Mutating a nanobody against the HUA2-LIKE 2 CID domain

The target is the CID domain of Protein HUA2-LIKE 2 from Arabidopsis thaliana.

Target sequence: DVQSTRESYEDALCSLVRTKESIGRATCLAMDLMKFGVSAKAMEILAHTLESESNLKRRVDLFFLVDSIAQCSKGLKGDTGCVYLSAIQVILPRLLAAAVPAGATTQENRKQCLKVLKLWLERRILPESIVRHHIRELDSHS

Starting nanobody, numbered sequentially along its chain: EVQLLESGGGEVQPGGSLRLSCAASGFTVSDNVMHWYRQAPGKQREWVSTIDTDGSTRYASSVKGRFTISRDNAKNTLYLQMSSLRAEDTAVYYCAKEGWYEGDLYADLYWGQGTLVTVKP

Structure prediction before any mutation:
């Protein structure tokens, strides 16, 4: 049911490690929540978790989950995947600000998030102009 | 070559304490994100604790306040101090290292062979 799936999703975020298995399980749970019609809530939970995270490496791990959700959604047939892609596009400035917070110690976060955005450009995950805008924004904050 | 050798497991009564060690070779513990996982009989392996390169730590809710992850850089060894042990803590405990190949988006986990902790009823 939707409540148990939501709880499993939140647990997967808490224990998230940047491995194919851990990211894959969290992504599958996110896709299940989309099937229940609560993808907006799933993205809000992820965004909030990312914003609340004090550990810089873990912020990158959570952003890689955003990447996995986006890429998985792009691979779905029809309009099903548009829900997450549209949500991610709208809140991308918020997600990136959380993943790469201001400060002298965030160079690794910037590097990893740029890697994701460049992949999105190559694979046309989101509109090119939007992705290029965010790449320029991250590059200008050396 | 990366090697992880867990030790320190054994039988203990409820409420007791154990200290697990993971002797590492082939890499520097403090330069790597290190984890403890455990696997109870008939269950999937579950995350227990993490220590990041900057020394920050995280714990599964089931062990927070009772378990402490730490490391000794001179001995290149990871530790898990367990106290207030309960029957549900009975499991094989594994240390794990995050490994990254150049260009990979995701880590692989490198595992030790595990050490058995049995908490008697």
């Amino acid at each position: 049911d939707v409540q148990s799936t939501r709880e499993s999703y939140e647990d997967a975020l808490c224990s998230l490690v940047r491995t194919k298995e851990s990211i894959g399980r969290a992504t599958c749970l996110a896709m299940d929540l989309m099937k229940f019609g609560v993808s907006a809530k799933a993205m809000e939970i992820l965004a909030h978790t990312l914003e609340s995270e004090s550990n810089l490496k873990r912020r990158v791990d959570l952003f890689f989950l955003v990447d996995s959700i986006a890429q998985c959604s792009k691979g779905l047939k029809g309009d099903t995947g548009c829900v997450y892609l549209s949500a991610i596009q709208v809140i991308l400035p918020r997600l990136l600000a959380a993943a790469v917070p201001a400060g002298a110690t965030t160079q690794e976060n910037r590097k990893q998030c740029l890697k994701v955005l460049k992949l999105w450009l190559e694979r046309r995950i989101l509109p090119e102009s939007i992705v290029r805008h965010h790449i320029r924004e991250l590059d200008s904050h050396s | 070559e990366v090697q992880l050798l867990e030790s320190g497991g054994g039988e203990v009564q409820p409420g007791g304490s154990l200290r697990l060690s993971c002797a590492a070779s082939g890499f520097t513990v403090s330069d790597n994100v290190m984890h403890w996982y455990r696997q109870a009989p008939g269950k999937q392996r579950e995350w227990v604790s993490t220590i990041d390169t900057d020394g920050s730590t995280r714990y599964a809710s089931s062990v927070k306040g009772r378990f402490t992850i730490s490391r000794d850089n001179a001995k290149n060894t990871l530790y898990l101090q367990m106290s207030s042990l309960r029957a549900e803590d009975t499991a094989v405990y594994y240390c794990a290292k995050e490994g990254w190949y150049e260009g990979d988006l995701y880590a692989d986990l490198y595992w030790g062979q595990g050490t058995l902790v049995t908490v008697k009823p």

All structures and mutation effects here come from computation, and none has been measured in an experiment.

1. The first mutant has tyrosine in place of Leu105, a CDR3 residue that rests against target Phe64 and Lys115. The mutation is predicted to be harmful, and the starting design remains the parent sequence. Tyr105 keeps the Phe64 contact and hydrogen bonds to target Asp67 but leaves Lys115. Elsewhere, binder Trp100 comes off target Arg18, and the hydrogen bonds to target Asn55 rearrange. In this background, fitting the larger ring may cost more than its new bond returns.

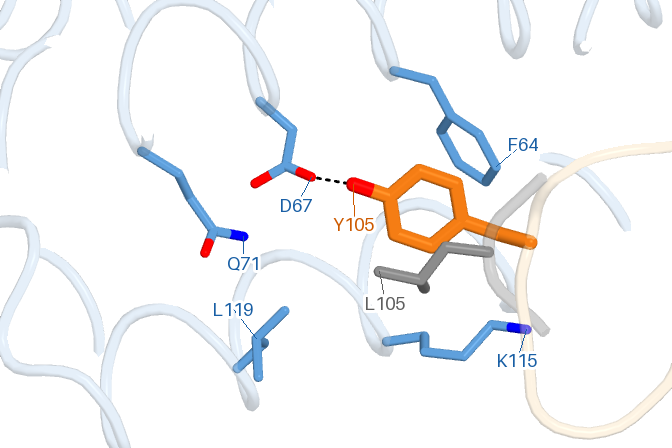
Tyrosine (orange) in place of Leu105 (gray), with target Phe64, Asp67, Gln71, Lys115 and Leu119 in blue. The close-ups each come from a single predicted structure, whose polar contacts are dashed; the text goes by what most predictions agree on, which may be fewer bonds.

2. This mutant has asparagine in place of Asp52 and lysine in place of Arg58 in CDR2, with proline in place of Leu105 in CDR3. Asp52 meets target Asn55 and Lys57, binder Arg58 bonds to the backbone of target Cys14, and Leu105 touches target Phe64 and Lys115. By the model, the mutant is far less likely to bind. No reliable complex emerges. Lysine may fail to reproduce arginine's hydrogen bonding, or proline may distort CDR3.

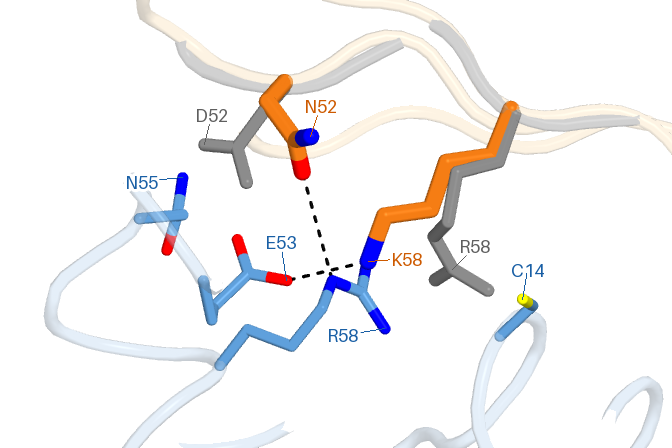
Lysine in place of binder Arg58 and asparagine in place of Asp52, superposed near target Cys14, Glu53, Asn55 and Arg58.

3. Leucine goes in place of Ser56 in CDR2, and glutamine in place of both Tyr106 and Ala107 in CDR3. Ser56 hydrogen bonds to target Asn55, Tyr106 lies across target Arg18, Thr19, Lys20 and Ile23, and Ala107 pairs backbones with Arg18. The result is expected to be a much weaker binder. Its placement is uncertain. Losing the broad tyrosine ring is a plausible cause, though it is not tested alone.

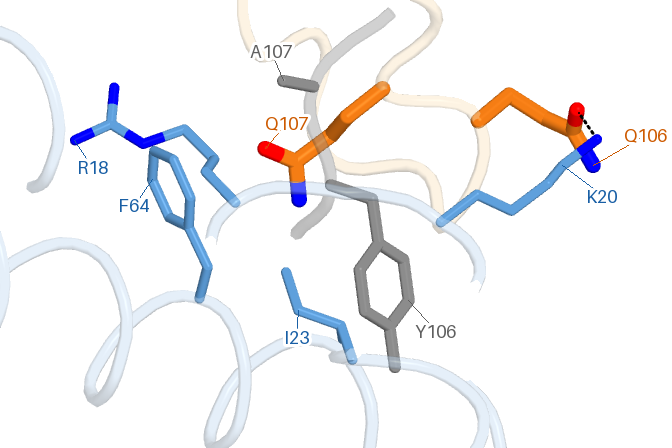
Glutamine in place of Tyr106 and Ala107, superposed near target Arg18, Lys20, Ile23 and Phe64.

4. The mutations are histidine in place of Asp54 in CDR2, and aspartate in place of Trp100 and threonine in place of Tyr106 in CDR3. Asp54 grazes target Asn55, while both aromatic residues lean on target Arg18. The set is predicted to be very harmful. The model cannot settle on a binding mode, perhaps because two small polar side chains cannot cover the surface that the rings did.

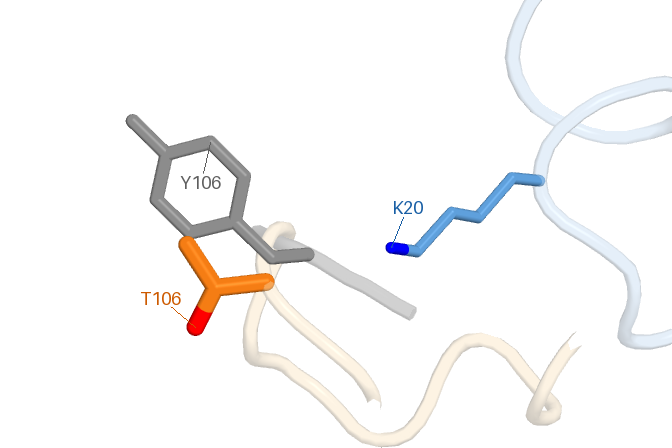
Threonine in place of Tyr106, superposed near target Lys20.

5. Tryptophan goes in place of Val33, which reaches from CDR1 to target Lys57. This mutation alone makes binding far less likely, by the model. There is no dependable structure to inspect, but the space beside Lys57 is probably too tight for an indole ring.

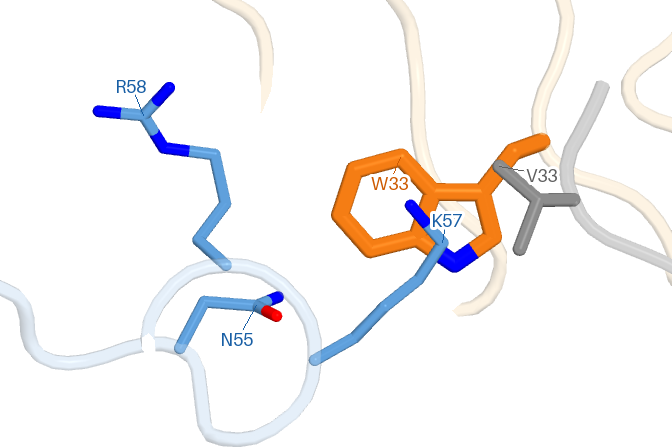
Tryptophan in place of Val33, with target Asn55, Lys57 and Arg58.

6. This mutant carries aspartate in place of Ser56 in CDR2, with leucine in place of Gly99 and aspartate in place of Tyr101 in CDR3. Only Ser56 has a steady partner, target Asn55. The set is predicted to be harmless but no real gain, so the parent sequence stays. Binder Asp52, Asp54 and Asp56 all form salt bridges with target Lys57, while hydrogen bonds to target Asn55 and the Cys14 backbone disappear. These gains and losses may roughly cancel.

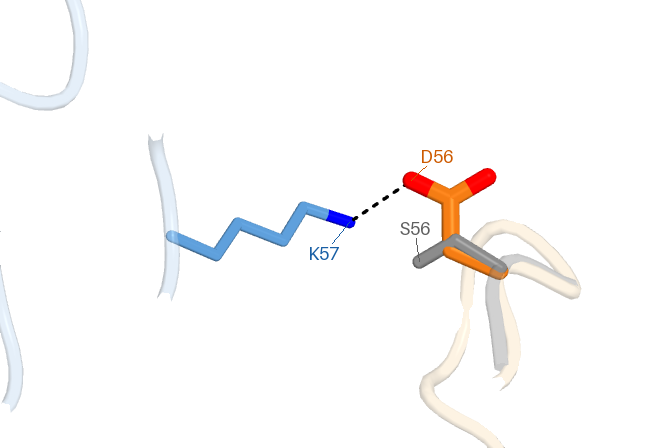
Aspartate in place of Ser56, superposed near target Lys57.

7. CDR1 receives isoleucine in place of both Val29 and Val33, and tyrosine in place of Asn32. Of these, only Val33 consistently touches the target, at Lys57. A much weaker binder is expected. The model gives no trustworthy arrangement. Each mutation adds bulk, so crowding of the loop is possible.

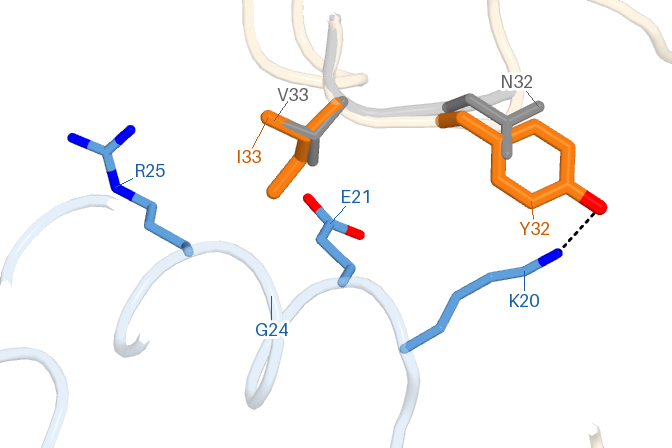
Isoleucine in place of Val33 and tyrosine in place of Asn32, superposed near target Lys20, Glu21, Gly24 and Arg25.

8. Aspartate goes in place of Val33 in CDR1, with proline in place of Leu105 and tyrosine in place of Ala107 in CDR3. On the target, Val33 meets Lys57, Leu105 meets Phe64 and Lys115, and Ala107 bonds to the Arg18 backbone. The combination is predicted to be very harmful. Its contacts cannot be assigned with confidence. Proline and a bulky tyrosine could disturb the stretch of CDR3 that pairs with Arg18.

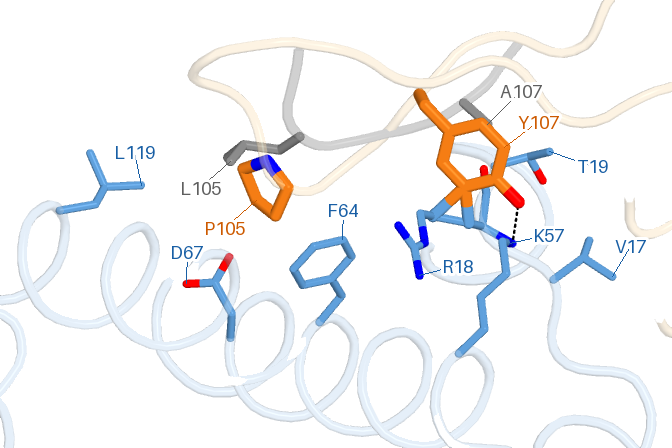
Proline in place of Leu105 and tyrosine in place of Ala107, with target residues including Arg18, Thr19 and Phe64.

9. This mutant has leucine in place of Ala107, the CDR3 residue whose backbone bonds to that of target Arg18. It is less likely to bind, by the model. The backbone bond survives, but leucine adds no contact. Binder Tyr101 moves onto target Arg18 and Lys115, while binder Trp100 and Tyr106 leave Arg18 and Leu105 leaves Lys115. The larger side chain seems to unsettle its neighbours' packing.

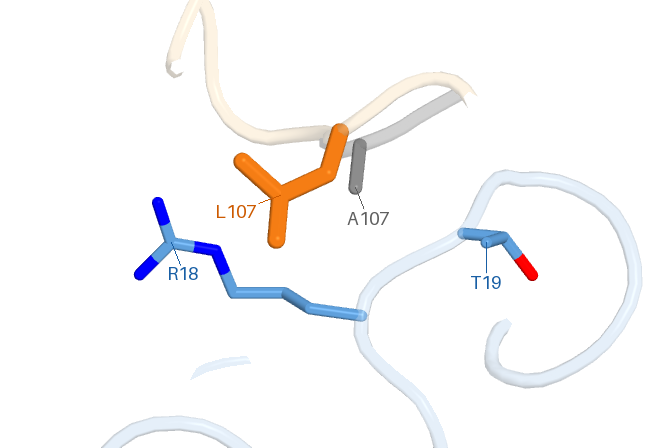
Leucine in place of Ala107, with target Arg18 and Thr19.

10. CDR2 takes histidine in place of Asp52 and glutamine in place of Asp54, and CDR3 takes leucine in place of Tyr106. Both aspartates sit by target Asn55, and Tyr106 covers target Arg18 to Lys20 and Ile23. This is expected to be a far weaker binder. No clear docking position is found. Removing acids near target Lys57 and removing the aromatic ring could each contribute.

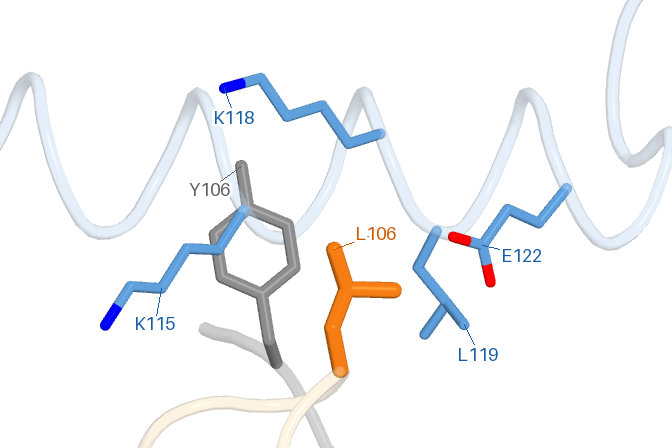
Leucine in place of Tyr106, superposed near target Lys115, Lys118, Leu119 and Glu122.

11. The mutations are isoleucine in place of Val33 (CDR1), aspartate in place of Ser56 (CDR2) and proline in place of Gly99 (CDR3). Val33 touches target Lys57, Ser56 bonds to target Asn55, and Gly99 has no lasting contact. The model makes binding much less likely and leaves the complex unresolved. Since Asp56 is tolerated in mutant 6, suspicion falls on extra bulk at 33 or a constrained backbone at 99.

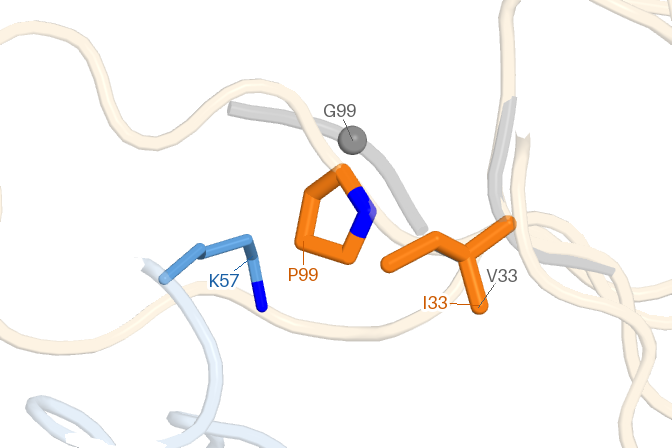
Isoleucine in place of Val33 and proline in place of Gly99, superposed near target Lys57.

12. This mutant has tryptophan in place of His35 (CDR1), asparagine in place of Ser56 (CDR2) and tyrosine in place of Trp100 (CDR3). The old residues contact target Val17, Asn55 and Arg18, respectively. The set is predicted to be harmful, and the parent sequence is still the starting design. The geometry is too uncertain to explain this, although tryptophan might crowd Val17.

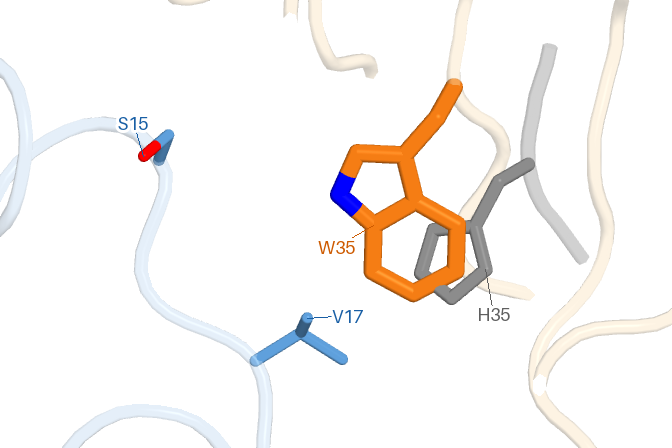
Tryptophan in place of His35, with target Ser15 and Val17.

13. CDR1 takes phenylalanine in place of Val29 and proline in place of Val33, and CDR3 takes glutamate in place of Trp100. Val29 has no regular partner, Val33 touches target Lys57, and Trp100 touches target Arg18. The mutant is expected to be a much stronger binder and becomes the parent sequence. Pro33 keeps the Lys57 contact, while Phe29 and Glu100 make no steady ones. Binder Tyr101 takes over at Arg18, binder Asp54 replaces Asp52 and Ser56 in bonding to target Asn55, and binder His35 eases off target Val17. These exchanges hardly explain so large a gain. A better-shaped CDR1 or attraction between glutamate and this basic site may help, but no mutation can be credited alone.

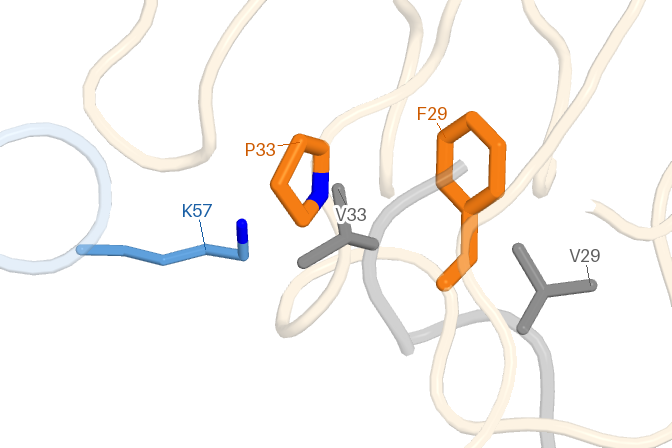
Proline in place of Val33 and phenylalanine in place of Val29, with target Lys57.

14. Tyrosine again goes in place of Leu105 in CDR3, where leucine now touches target Phe64 and makes a backbone hydrogen bond to target Arg18. The mutation is predicted to be helpful and joins the parent sequence. Tyr105 lies against target Phe64, Lys115 and Leu119, so its ring probably spans nonpolar surface that leucine does not fully reach. The contrast with mutant 1 suggests that its value depends on how the surrounding loops sit.

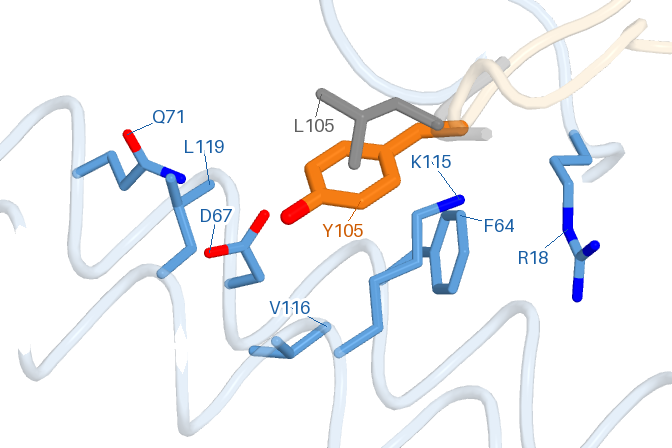
Tyrosine in place of Leu105, with target residues including Phe64, Asp67, Lys115 and Leu119.

15. Glutamine goes in place of Arg58 in CDR2, with tryptophan in place of Glu98 and serine in place of Ala107 in CDR3. Binder Arg58 and Ala107 bond to the target backbone at Cys14 and Arg18, while Glu98 touches target Val17 and forms a salt bridge with target Lys57. Binding is far less likely, by the model. No convincing complex forms. Although binder Arg58 and Glu98 lie near like charges (target Arg58 and Asp61), their bonds may be worth more than that repulsion costs.

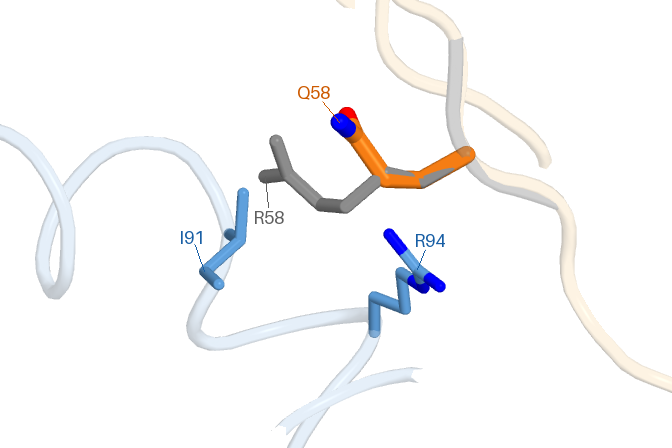
Glutamine in place of binder Arg58, superposed near target Ile91 and Arg94.

16. This mutant has threonine in place of Pro33 and methionine in place of His35 in CDR1, plus asparagine in place of Asp52 in CDR2. Pro33 rests on target Lys57, His35 brushes target Val17, and Asp52 touches target Asn55. The set is predicted to be very harmful. The nanobody shifts, and Thr33 and Asn52 hold no steady contact. Binder Ser61 and Tyr101 gain hydrogen bonds to target Asp11 and Arg18, but Tyr105 leaves target Phe64, Lys115 and Leu119. The new polar contacts apparently cannot replace the lost packing.

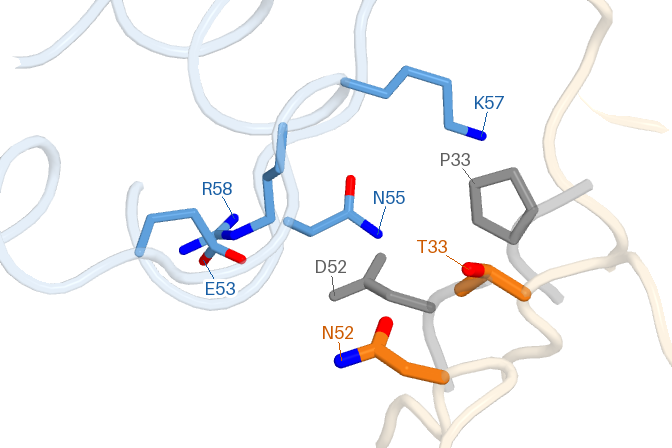
Asparagine in place of Asp52 and threonine in place of Pro33, with target Glu53, Asn55, Lys57 and Arg58.

17. Asparagine goes in place of Asp52 in CDR2, with glutamate in place of Gly99 and tryptophan in place of Glu100 in CDR3. Asp52 touches target Asn55, and the other two have no consistent partner. A stronger binder is expected, and this mutant becomes the parent sequence. Asn52 stays against Asn55, the restored Trp100 replaces binder Tyr101 on target Arg18, and binder Arg58 gains a bond to the backbone of target Leu16. The indole may suit arginine's flat, charged group, while Glu99, without a steady contact, preserves the loop's negative charge. Their contributions cannot be separated.

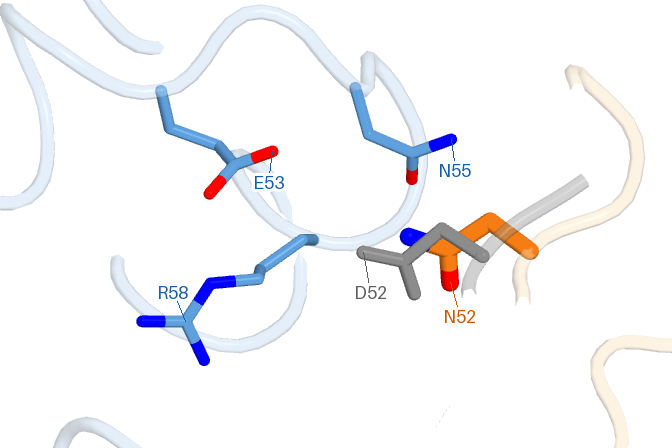
Asparagine in place of Asp52, with target Glu53, Asn55 and Arg58.

18. The mutations are glutamate in place of His35 (CDR1), tryptophan in place of Tyr59 (CDR2) and aspartate in place of Tyr106 (CDR3). His35 and Tyr59 only skim target Val17 and Cys14, whereas Tyr106 covers target Arg18, Thr19, Lys20 and Ile23. The mutant is expected to be a much weaker binder and is not kept. Its position on the target is unclear. Aspartate probably cannot replace the ring's packing, even beside basic residues.

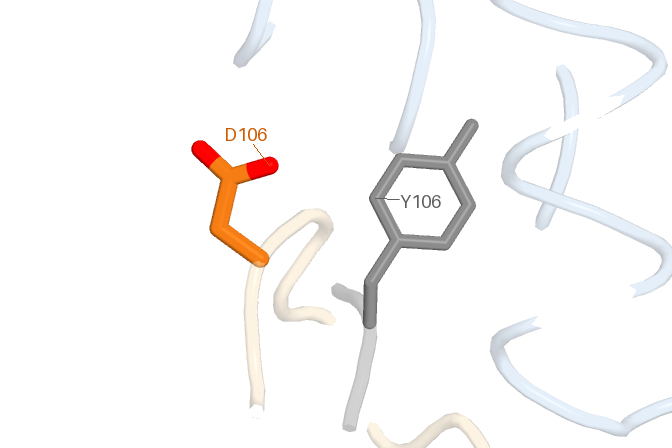
Aspartate in place of Tyr106, with the parent superposed on the mutant.

The best design overall is mutant 17, which is expected to be a much stronger binder than the start. It carries Phe29, Pro33, Asn52, Glu99 and Tyr105, with the original Trp100 restored.

Final sequence: EVQLLESGGGEVQPGGSLRLSCAASGFTFSDNPMHWYRQAPGKQREWVSTINTDGSTRYASSVKGRFTISRDNAKNTLYLQMSSLRAEDTAVYYCAKEEWYEGDYYADLYWGQGTLVTVKP

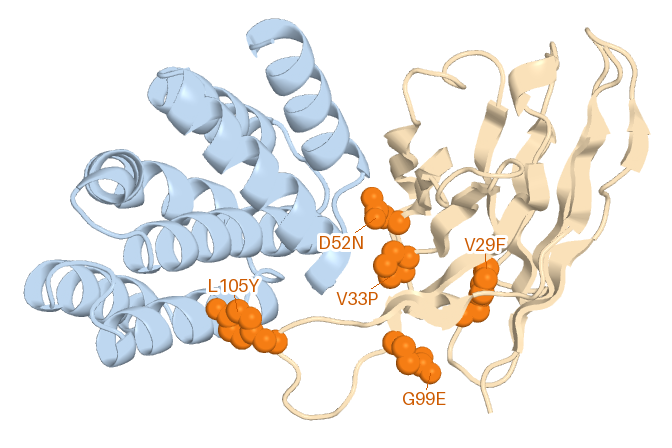
The whole final complex, with the target pale blue, the binder pale orange and side chains that differ from the start as orange spheres.

The predictions favor a binder whose CDR3 wraps the target loop around Arg18. Binder Trp100 rests on that arginine, Tyr106 extends from it to target Ile23, Leu109 touches target Thr19, and a small Ala107 pairs with the Arg18 backbone. Every mutant lacking Tyr106 fares far worse, though each has other mutations too. Tyr105 covers target Phe64, Lys115 and Leu119 and bonds to Asp67, but its benefit appears only after the mutations of mutant 13.

Beside target Lys57, the model favors a compact nonpolar residue at binder position 33, proline in the best design, and retains the salt bridge from Glu98. Small polar side chains at binder positions 52 and 54 engage target Asn55. Binder Arg58 bonds to the backbone of target Cys14 and Leu16, next to framework Trp47 on target Cys14 and Ser15.

The predictions argue most directly against bulk at binder positions 33 and 107. With less certainty, because the mutations come in groups, they also disfavor proline at 99 or 105, replacing binder Arg58 or Glu98, and trading aromatic packing for extra polar contacts.